# Shaping a minibinder against NinB

The target is the NinB protein from Paracoccaceae, or possibly one domain of it.

Target sequence: MARMDAPPKPMAHIFAGRLMPLTAFDAEALGAFPQGTEFTLTANTKRSLPHHRTYWRALDKAVKATGRWQSREALHTALKVKLGRVEPIFDLRGNVIGMKPDSTAFDAMTQQEFRGFFDEAMAALSEAIGYDALAWMEEA

Starting minibinder: NKKEREEKLYKLVILIFNQAYKILEESDDESDRKLKERIAEAKENLEKNPGKVSIDDIILAQEVIYMILKRQAKNDKNLLILQ

Every structure here is modeled, and every statement about binding is a prediction drawn from those models rather than a measurement.

## Where the binder's helices meet the target

Design 1 makes the swaps L12N/I58F in the starting sequence, our first template (the best design so far). The predicted outcome for target engagement is a loss. In the template, Leu12 on helix 1 rests against the target's Pro88 and Met99, and Ile58 on helix 3 against its Val81 and Lys82. The variant has no reliable placement. A polar amide may suit the first greasy spot poorly, or a ring may crowd the second.

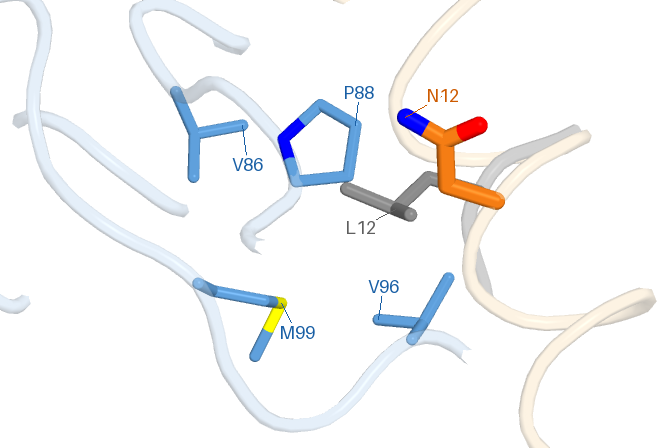
L12N laid onto the template's pose near target Val86, Pro88, Val96 and Met99, with the old side chain gray, the new one orange and target residues blue. The close-ups each come from a single predicted structure, whose polar contacts are dashed; the text counts only contacts that most of the models share.

Design 2 tries I55L/Q72L: probably a large improvement on this target. Ile55 touches the target's Lys82 and Ala128, while Leu55 also reaches Ala78, Leu79 and Ala124. Leucine branches farther from the backbone, which may let it settle deeper among these helical residues. Leu72 gives up glutamine's hydrogen bond to target Asp91 and only grazes the surface. Elsewhere, binder Asp56 gains a salt bridge to target Arg68. This becomes the template.

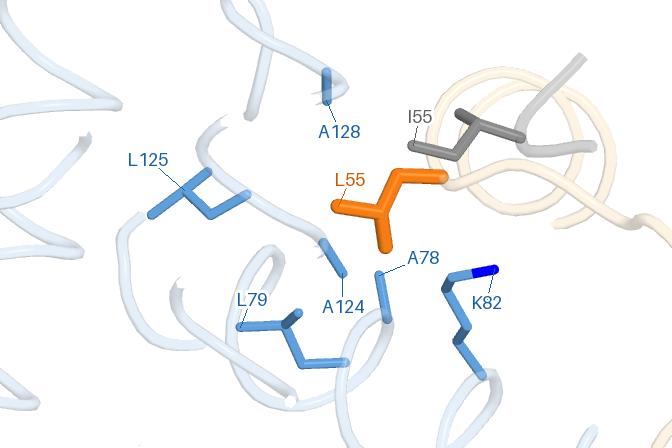
I55L among target Ala78, Leu79, Lys82, Ala124 and Ala128.

Design 3, L9A/I59F, is predicted to bind better. Ala9 keeps leucine's contact with target Lys82 but leaves Val81. Phe59 extends isoleucine's contact with target Trp69 to Ala74 and Ala78, a patch plausibly suited to a flat, nonpolar ring. Salt bridges also form from binder Arg5 to target Glu120 and from binder Glu6 to target Lys82. Both swaps enter the template, and neither can be credited alone.

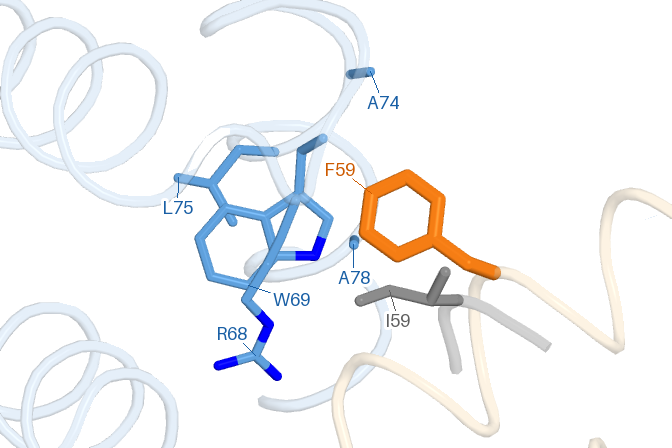
I59F beside target Arg68, Trp69, Ala74, Leu75 and Ala78.

## Along the target's strands

For design 4, L12F/I58V, the model expects binding to fall sharply. Phe12 adds target Val81 to leucine's partners Val86, Pro88 and Met99, and Val58 touches the same residues as isoleucine. However, binder Glu6 and Ala9 lose target Lys82, and binder Ile16 loses Val96. The larger ring may gain its contact at the expense of its neighbors. The template stays.

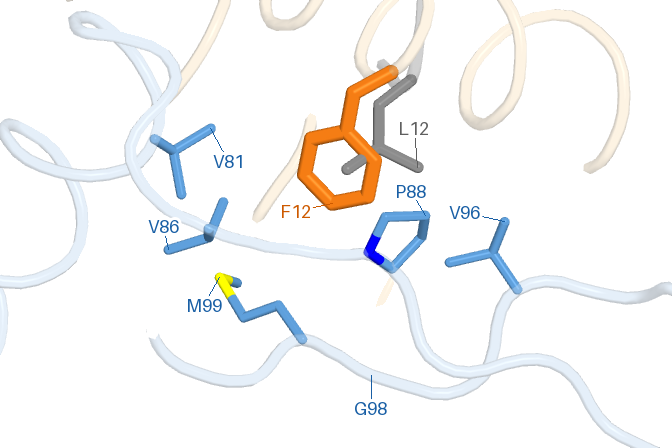
L12F with target Val81, Val86, Pro88, Val96 and Met99.

Design 5 carries K8W/L69I, and its predicted outcome is a loss. Trp8 keeps the hydrogen bond to the backbone of target Val86 and leans on Gly84 and Pro88, but it cannot replace lysine's salt bridge to Glu87. Ile69 meets target Ile97 just as leucine does, so the missing charge is the likelier cause.

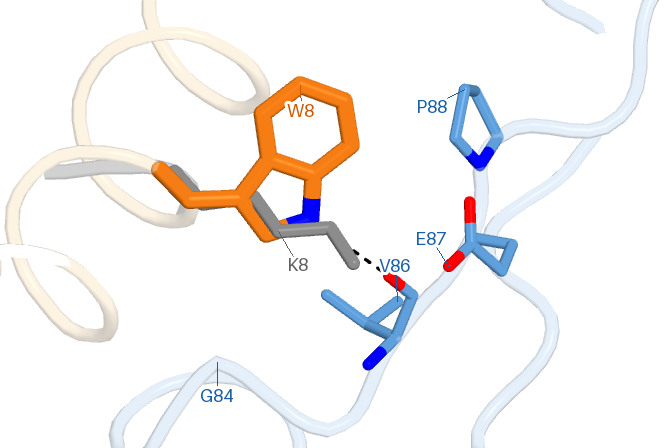
K8W next to target Gly84, Val86, Glu87 and Pro88.

Design 6 brings E6S/L12F/Q62M/I65L: a probable wash. Ser6 drops the salt bridge to target Lys82, and Phe12 trades target Val86 for Val81. Met62 lies against target Thr77 and Ala78, whereas glutamine touches Met99. Leu65 keeps only Val96 of the target's Val96–Gly98 stretch. Binder Lys8 gains a salt bridge to target Asp102, so gains and losses may cancel. The template is unchanged.

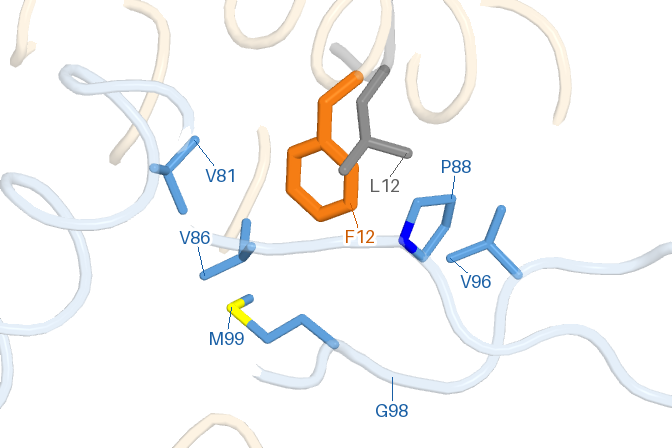
L12F near target Val81, Val86, Pro88 and Met99.

## The edges of the hydrophobic face

Binding-wise, design 7, K2R/I16P/V53R/F59M, is predicted to be severely impaired. The model cannot place it with confidence. In the template, Lys2 touches target Glu120, Ile16 covers Val96 and Met99, the Val53 backbone hydrogen-bonds to Lys82, and Phe59 sits by Trp69. Proline is a natural suspect because it disrupts a helix's backbone hydrogen bonds, but any of the swaps could contribute.

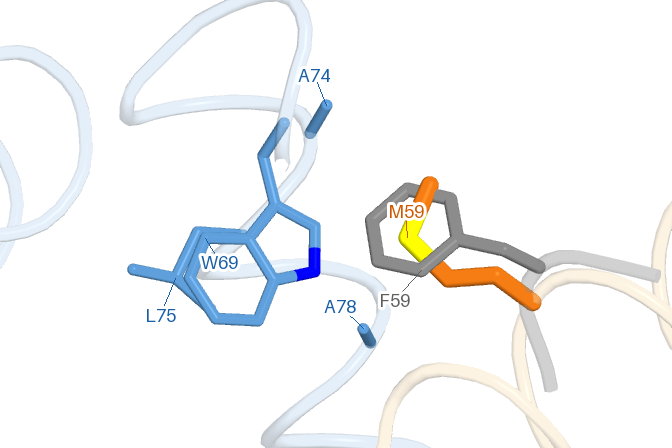
F59M beside target Trp69, Ala74, Leu75 and Ala78.

For design 8, A9L/R38K/F59Y/I65L, binding is expected to fall. Leu9 regains target Val81, Leu65 adds target Met99, and position 38 stays clear of the interface. Tyr59, though, loses phenylalanine's hold on target Trp69, Ala74 and Ala78. Its hydroxyl may fit that nonpolar patch poorly.

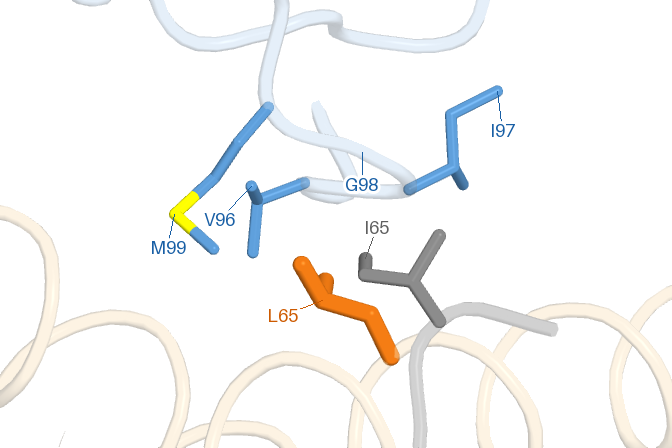
I65L along target Val96, Ile97, Gly98 and Met99.

With K8N/D56Q, design 9 brings a large predicted loss of engagement. Asn8 hydrogen-bonds to the target backbone at Gly84 and Val86 but lacks lysine's salt bridge to Glu87. Gln56 likewise forfeits aspartate's bridge to target Arg68. Neutral amides seem to be poor substitutes for these charges, taken together.

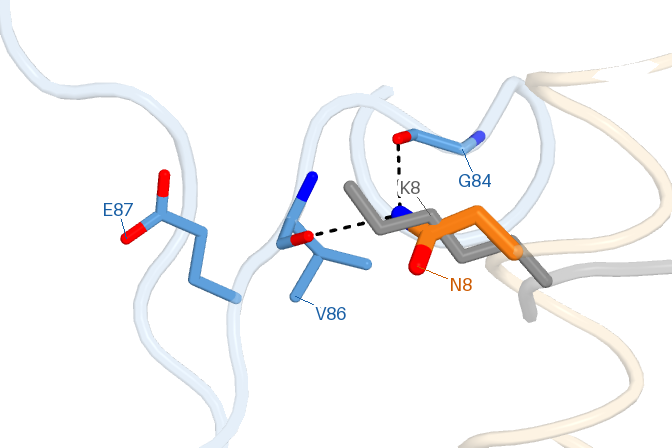
K8N near target Gly84, Val86 and Glu87.

## Helix 1 and its neighbors

Design 10 tries K2R/L12A/I16Y/Q19N: probably a severe impairment. No dependable pose emerges. Alanine removes most of the side chain that covers target Val86, Pro88 and Met99, while tyrosine adds bulk by Val96. Asn19 may be too short to keep glutamine's hydrogen bond to the target's Val96 backbone, and Arg2 alters the residue facing target Glu120. Their effects cannot be separated.

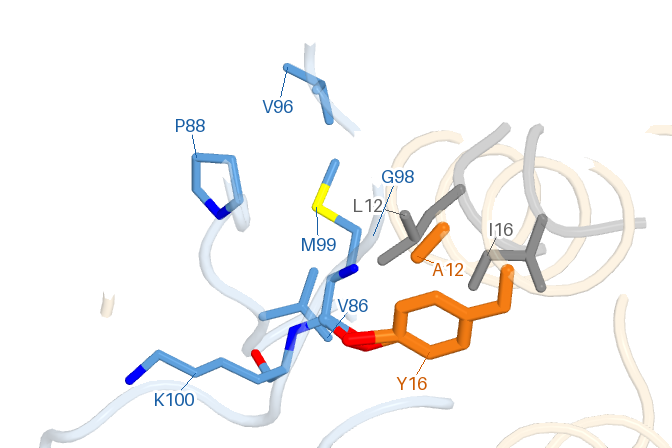
I16Y and L12A with target Val86, Pro88, Val96, Gly98 and Met99.

Design 11, K2V/A9E/L15I/Q19A, is also predicted to be badly impaired, and its position on the target is uncertain. The template's Lys2 meets target Glu120, Ala9 meets Lys82, and Leu15 rests on Phe90 and Val96. Glu9 may be too large or polar for its spot, and Ala19 has no side-chain group to bond with the target's Val96 backbone.

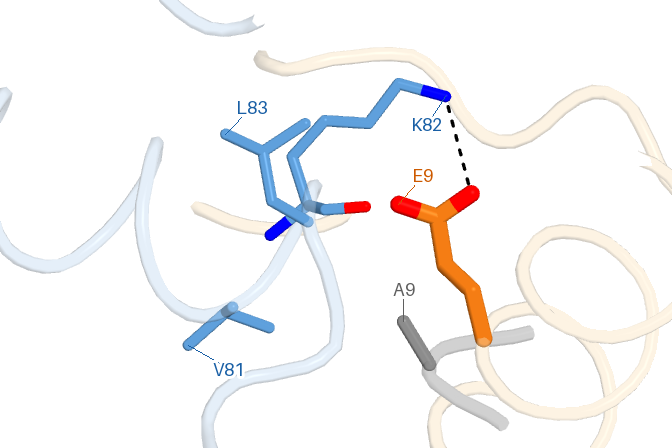
A9E beside target Val81, Lys82 and Leu83.

For design 12, L12F/I65L, the model expects a steep fall in binding. Phe12 again adds target Val81, and Leu65 keeps isoleucine's partners. Binder Ile16 loses target Val96 and Met99, and binder Glu6 loses its salt bridge. Similar changes occur in design 6 with no predicted penalty, so these contacts do not fully explain the drop.

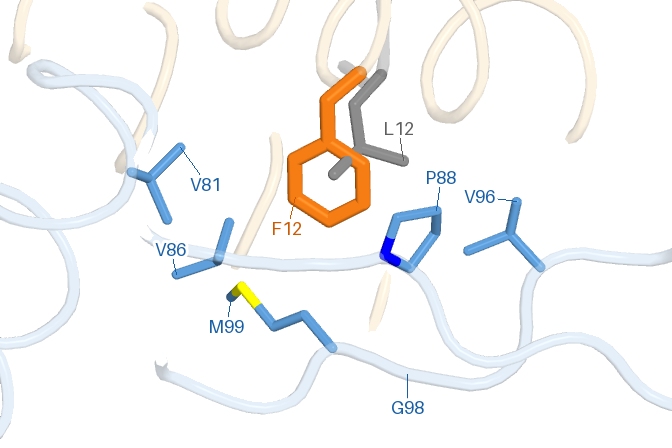
L12F against target Val81, Val86, Pro88 and Met99.

Design 13 makes L15F/D56Y, and the predicted outcome is a heavy loss. The model finds no trustworthy arrangement for the complex. Tyr56 removes the charge that pairs with target Arg68, and Phe15 may be too bulky for leucine's place against target Phe90 and Val96.

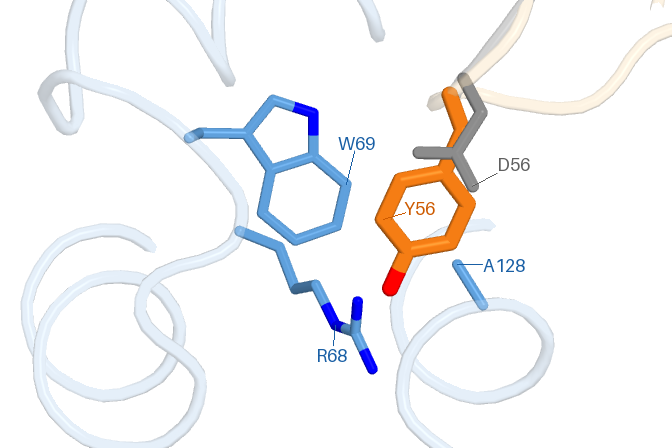
D56Y near target Arg68, Trp69 and Ala128.

Design 14 tests I16L/L69F: most likely a wash. Leu16 keeps target Val96 and exchanges Met99 for Gly98. Phe69 comes away from target Ile97, but binder Ile68 takes up that contact, perhaps compensating. Binder Gln19 loses its hydrogen bond to the target backbone with no evident net cost. Neither swap is kept.

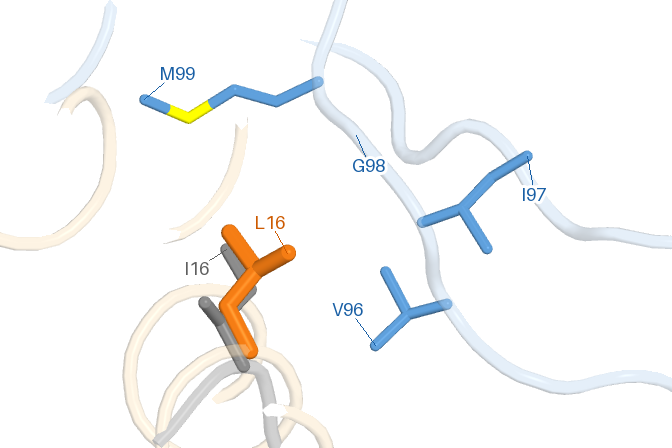
I16L along target Val96, Ile97, Gly98 and Met99.

## Around target Lys82 and the binder's helix 3

Binding-wise, the R5K/A9L variant, design 15, is modeled as strongly impaired. Lys5 keeps arginine's hydrogen bond to the backbone of target Leu83 but loses the salt bridge to Glu120. Leu9 touches target Val86 instead of Lys82, and binder Lys2, Glu6 and Lys8 also lose contacts. Arginine's longer reach and alanine's small size may together help seat this end of helix 1.

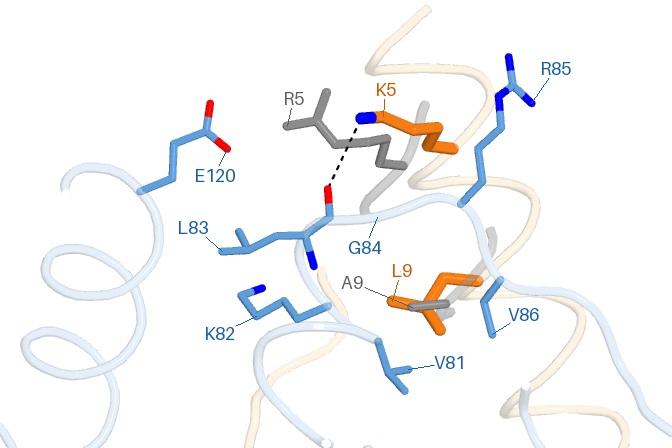
R5K and A9L with target Lys82, Leu83, Arg85, Val86 and Glu120.

For design 16, K8L/L55D, binding is expected to fall steeply, and no pose is convincing. Leu8 cannot pair with target Glu87. Asp55 puts a charge where leucine nestles among target Ala78, Leu79, Lys82 and Ala128, and burying a carboxylate in such mostly nonpolar surroundings is probably costly.

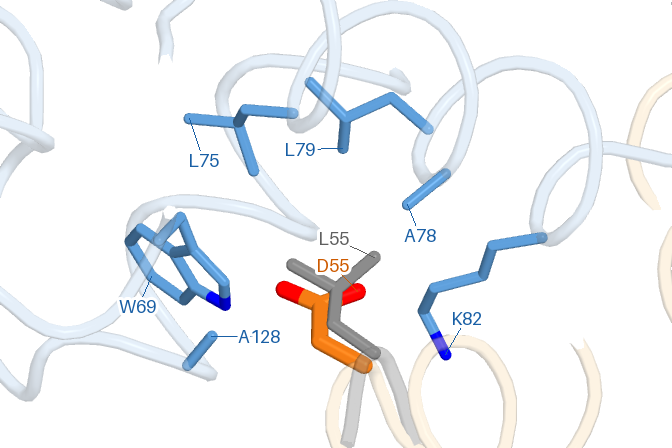
L55D laid onto the template's pose among target Trp69, Ala78, Leu79, Lys82 and Ala128.

Design 17 combines I58V/Q62L/L69R/K70E, and the predicted outcome is an improvement. Val58 keeps target Ala78, Val81 and Lys82, while Leu62 offers target Met99 a nonpolar partner in place of glutamine. Arg69 still lies against target Ile97 and adds a hydrogen bond to its backbone. Glu70 makes no lasting contact, and binder Phe59 now reaches target Leu75. The new bond and greasier packing may both help. All four swaps join the template.

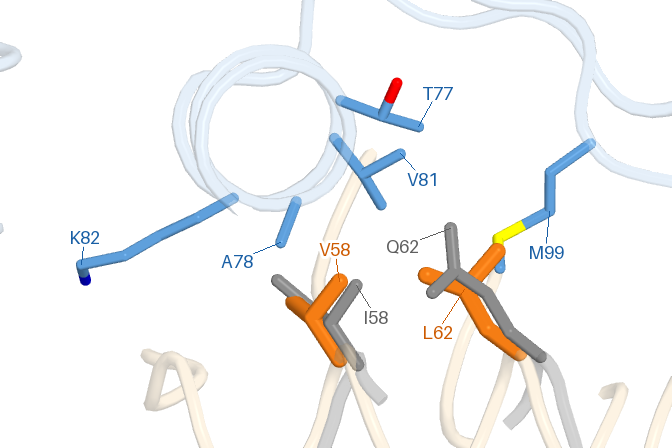
I58V and Q62L near target Thr77, Ala78, Val81, Lys82 and Met99.

Design 18 applies L12F/I65L to this template: a probable wash. Phe12 adds target Val81, and Leu65 keeps the same partners. Binder Ile16 loses target Met99, while binder Lys8 trades its bond to the target's Val86 backbone for a salt bridge to Asp102. The same pair fares much worse in design 12, so its effect appears to depend on the surrounding sequence. The template stays.

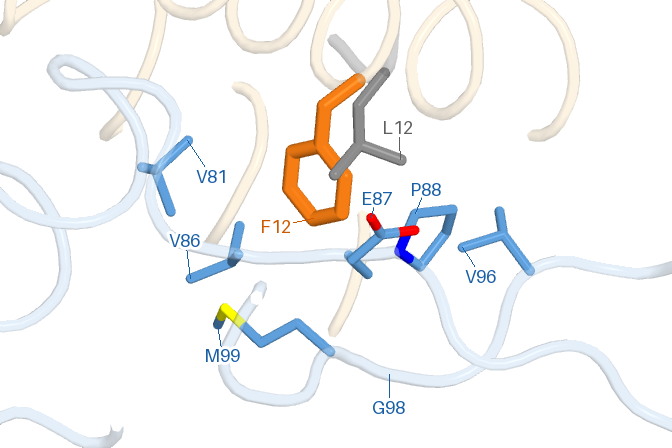
L12F with target Val81, Val86, Glu87, Pro88 and Met99.

Design 19, A9L/L55I, restores two starting residues and is predicted to bind far worse. Leu9 regains target Val81. Ile55 picks up target Trp69 but loses Ala78 and Lys82, and binder Lys8 and Leu12 both lose target Val86. This fits the idea that leucine's shape at 55 and a small residue at 9 help the helices sit well.

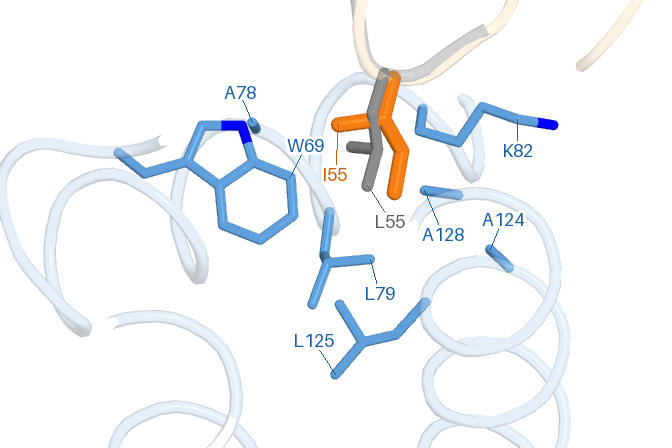
L55I among target Trp69, Ala78, Leu79, Lys82 and Ala128.

## The whole interface

Design 17 is the best overall. It carries L9A/I55L/I58V/I59F/Q62L/L69R/K70E/Q72L, has a confidently modeled interface, and is predicted to bind far better than the start.

Final sequence: NKKEREEKAYKLVILIFNQAYKILEESDDESDRKLKERIAEAKENLEKNPGKVSLDDVFLALEVIYMIRERLAKNDKNLLILQ

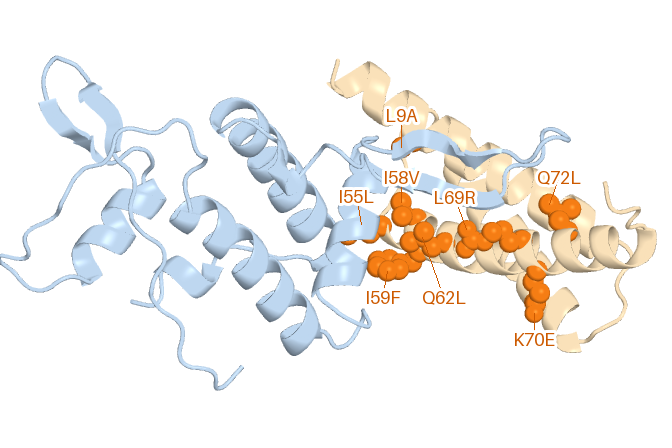
The final complex, with the target pale blue, the binder pale orange and the side chains that differ from the start shown as orange spheres.

The predictions favor a nonpolar core shaped to the target's helices and strands. On binder helix 3, that means leucine at 55 by target Ala78 and Leu79, valine or isoleucine at 58 by Val81, phenylalanine at 59 by Trp69, and aliphatic residues at 62 and 65 along the Val96–Met99 stretch. On helix 1, they favor a small residue at 9 and aliphatic side chains at 12, 15 and 16.

Around that core, the favored design pairs binder Arg5, Lys8 and Asp56 with target Glu120, Glu87 and Arg68, while binder Gln19 and Arg69 hydrogen-bond to the target's backbone. The predictions argue against removing those salt bridges, putting polar groups at 12, 55 or 59, enlarging position 9, or placing proline in helix 1. Phenylalanine at 12 never appears in a design predicted to improve. Because the swaps always come in groups, these preferences remain inferences.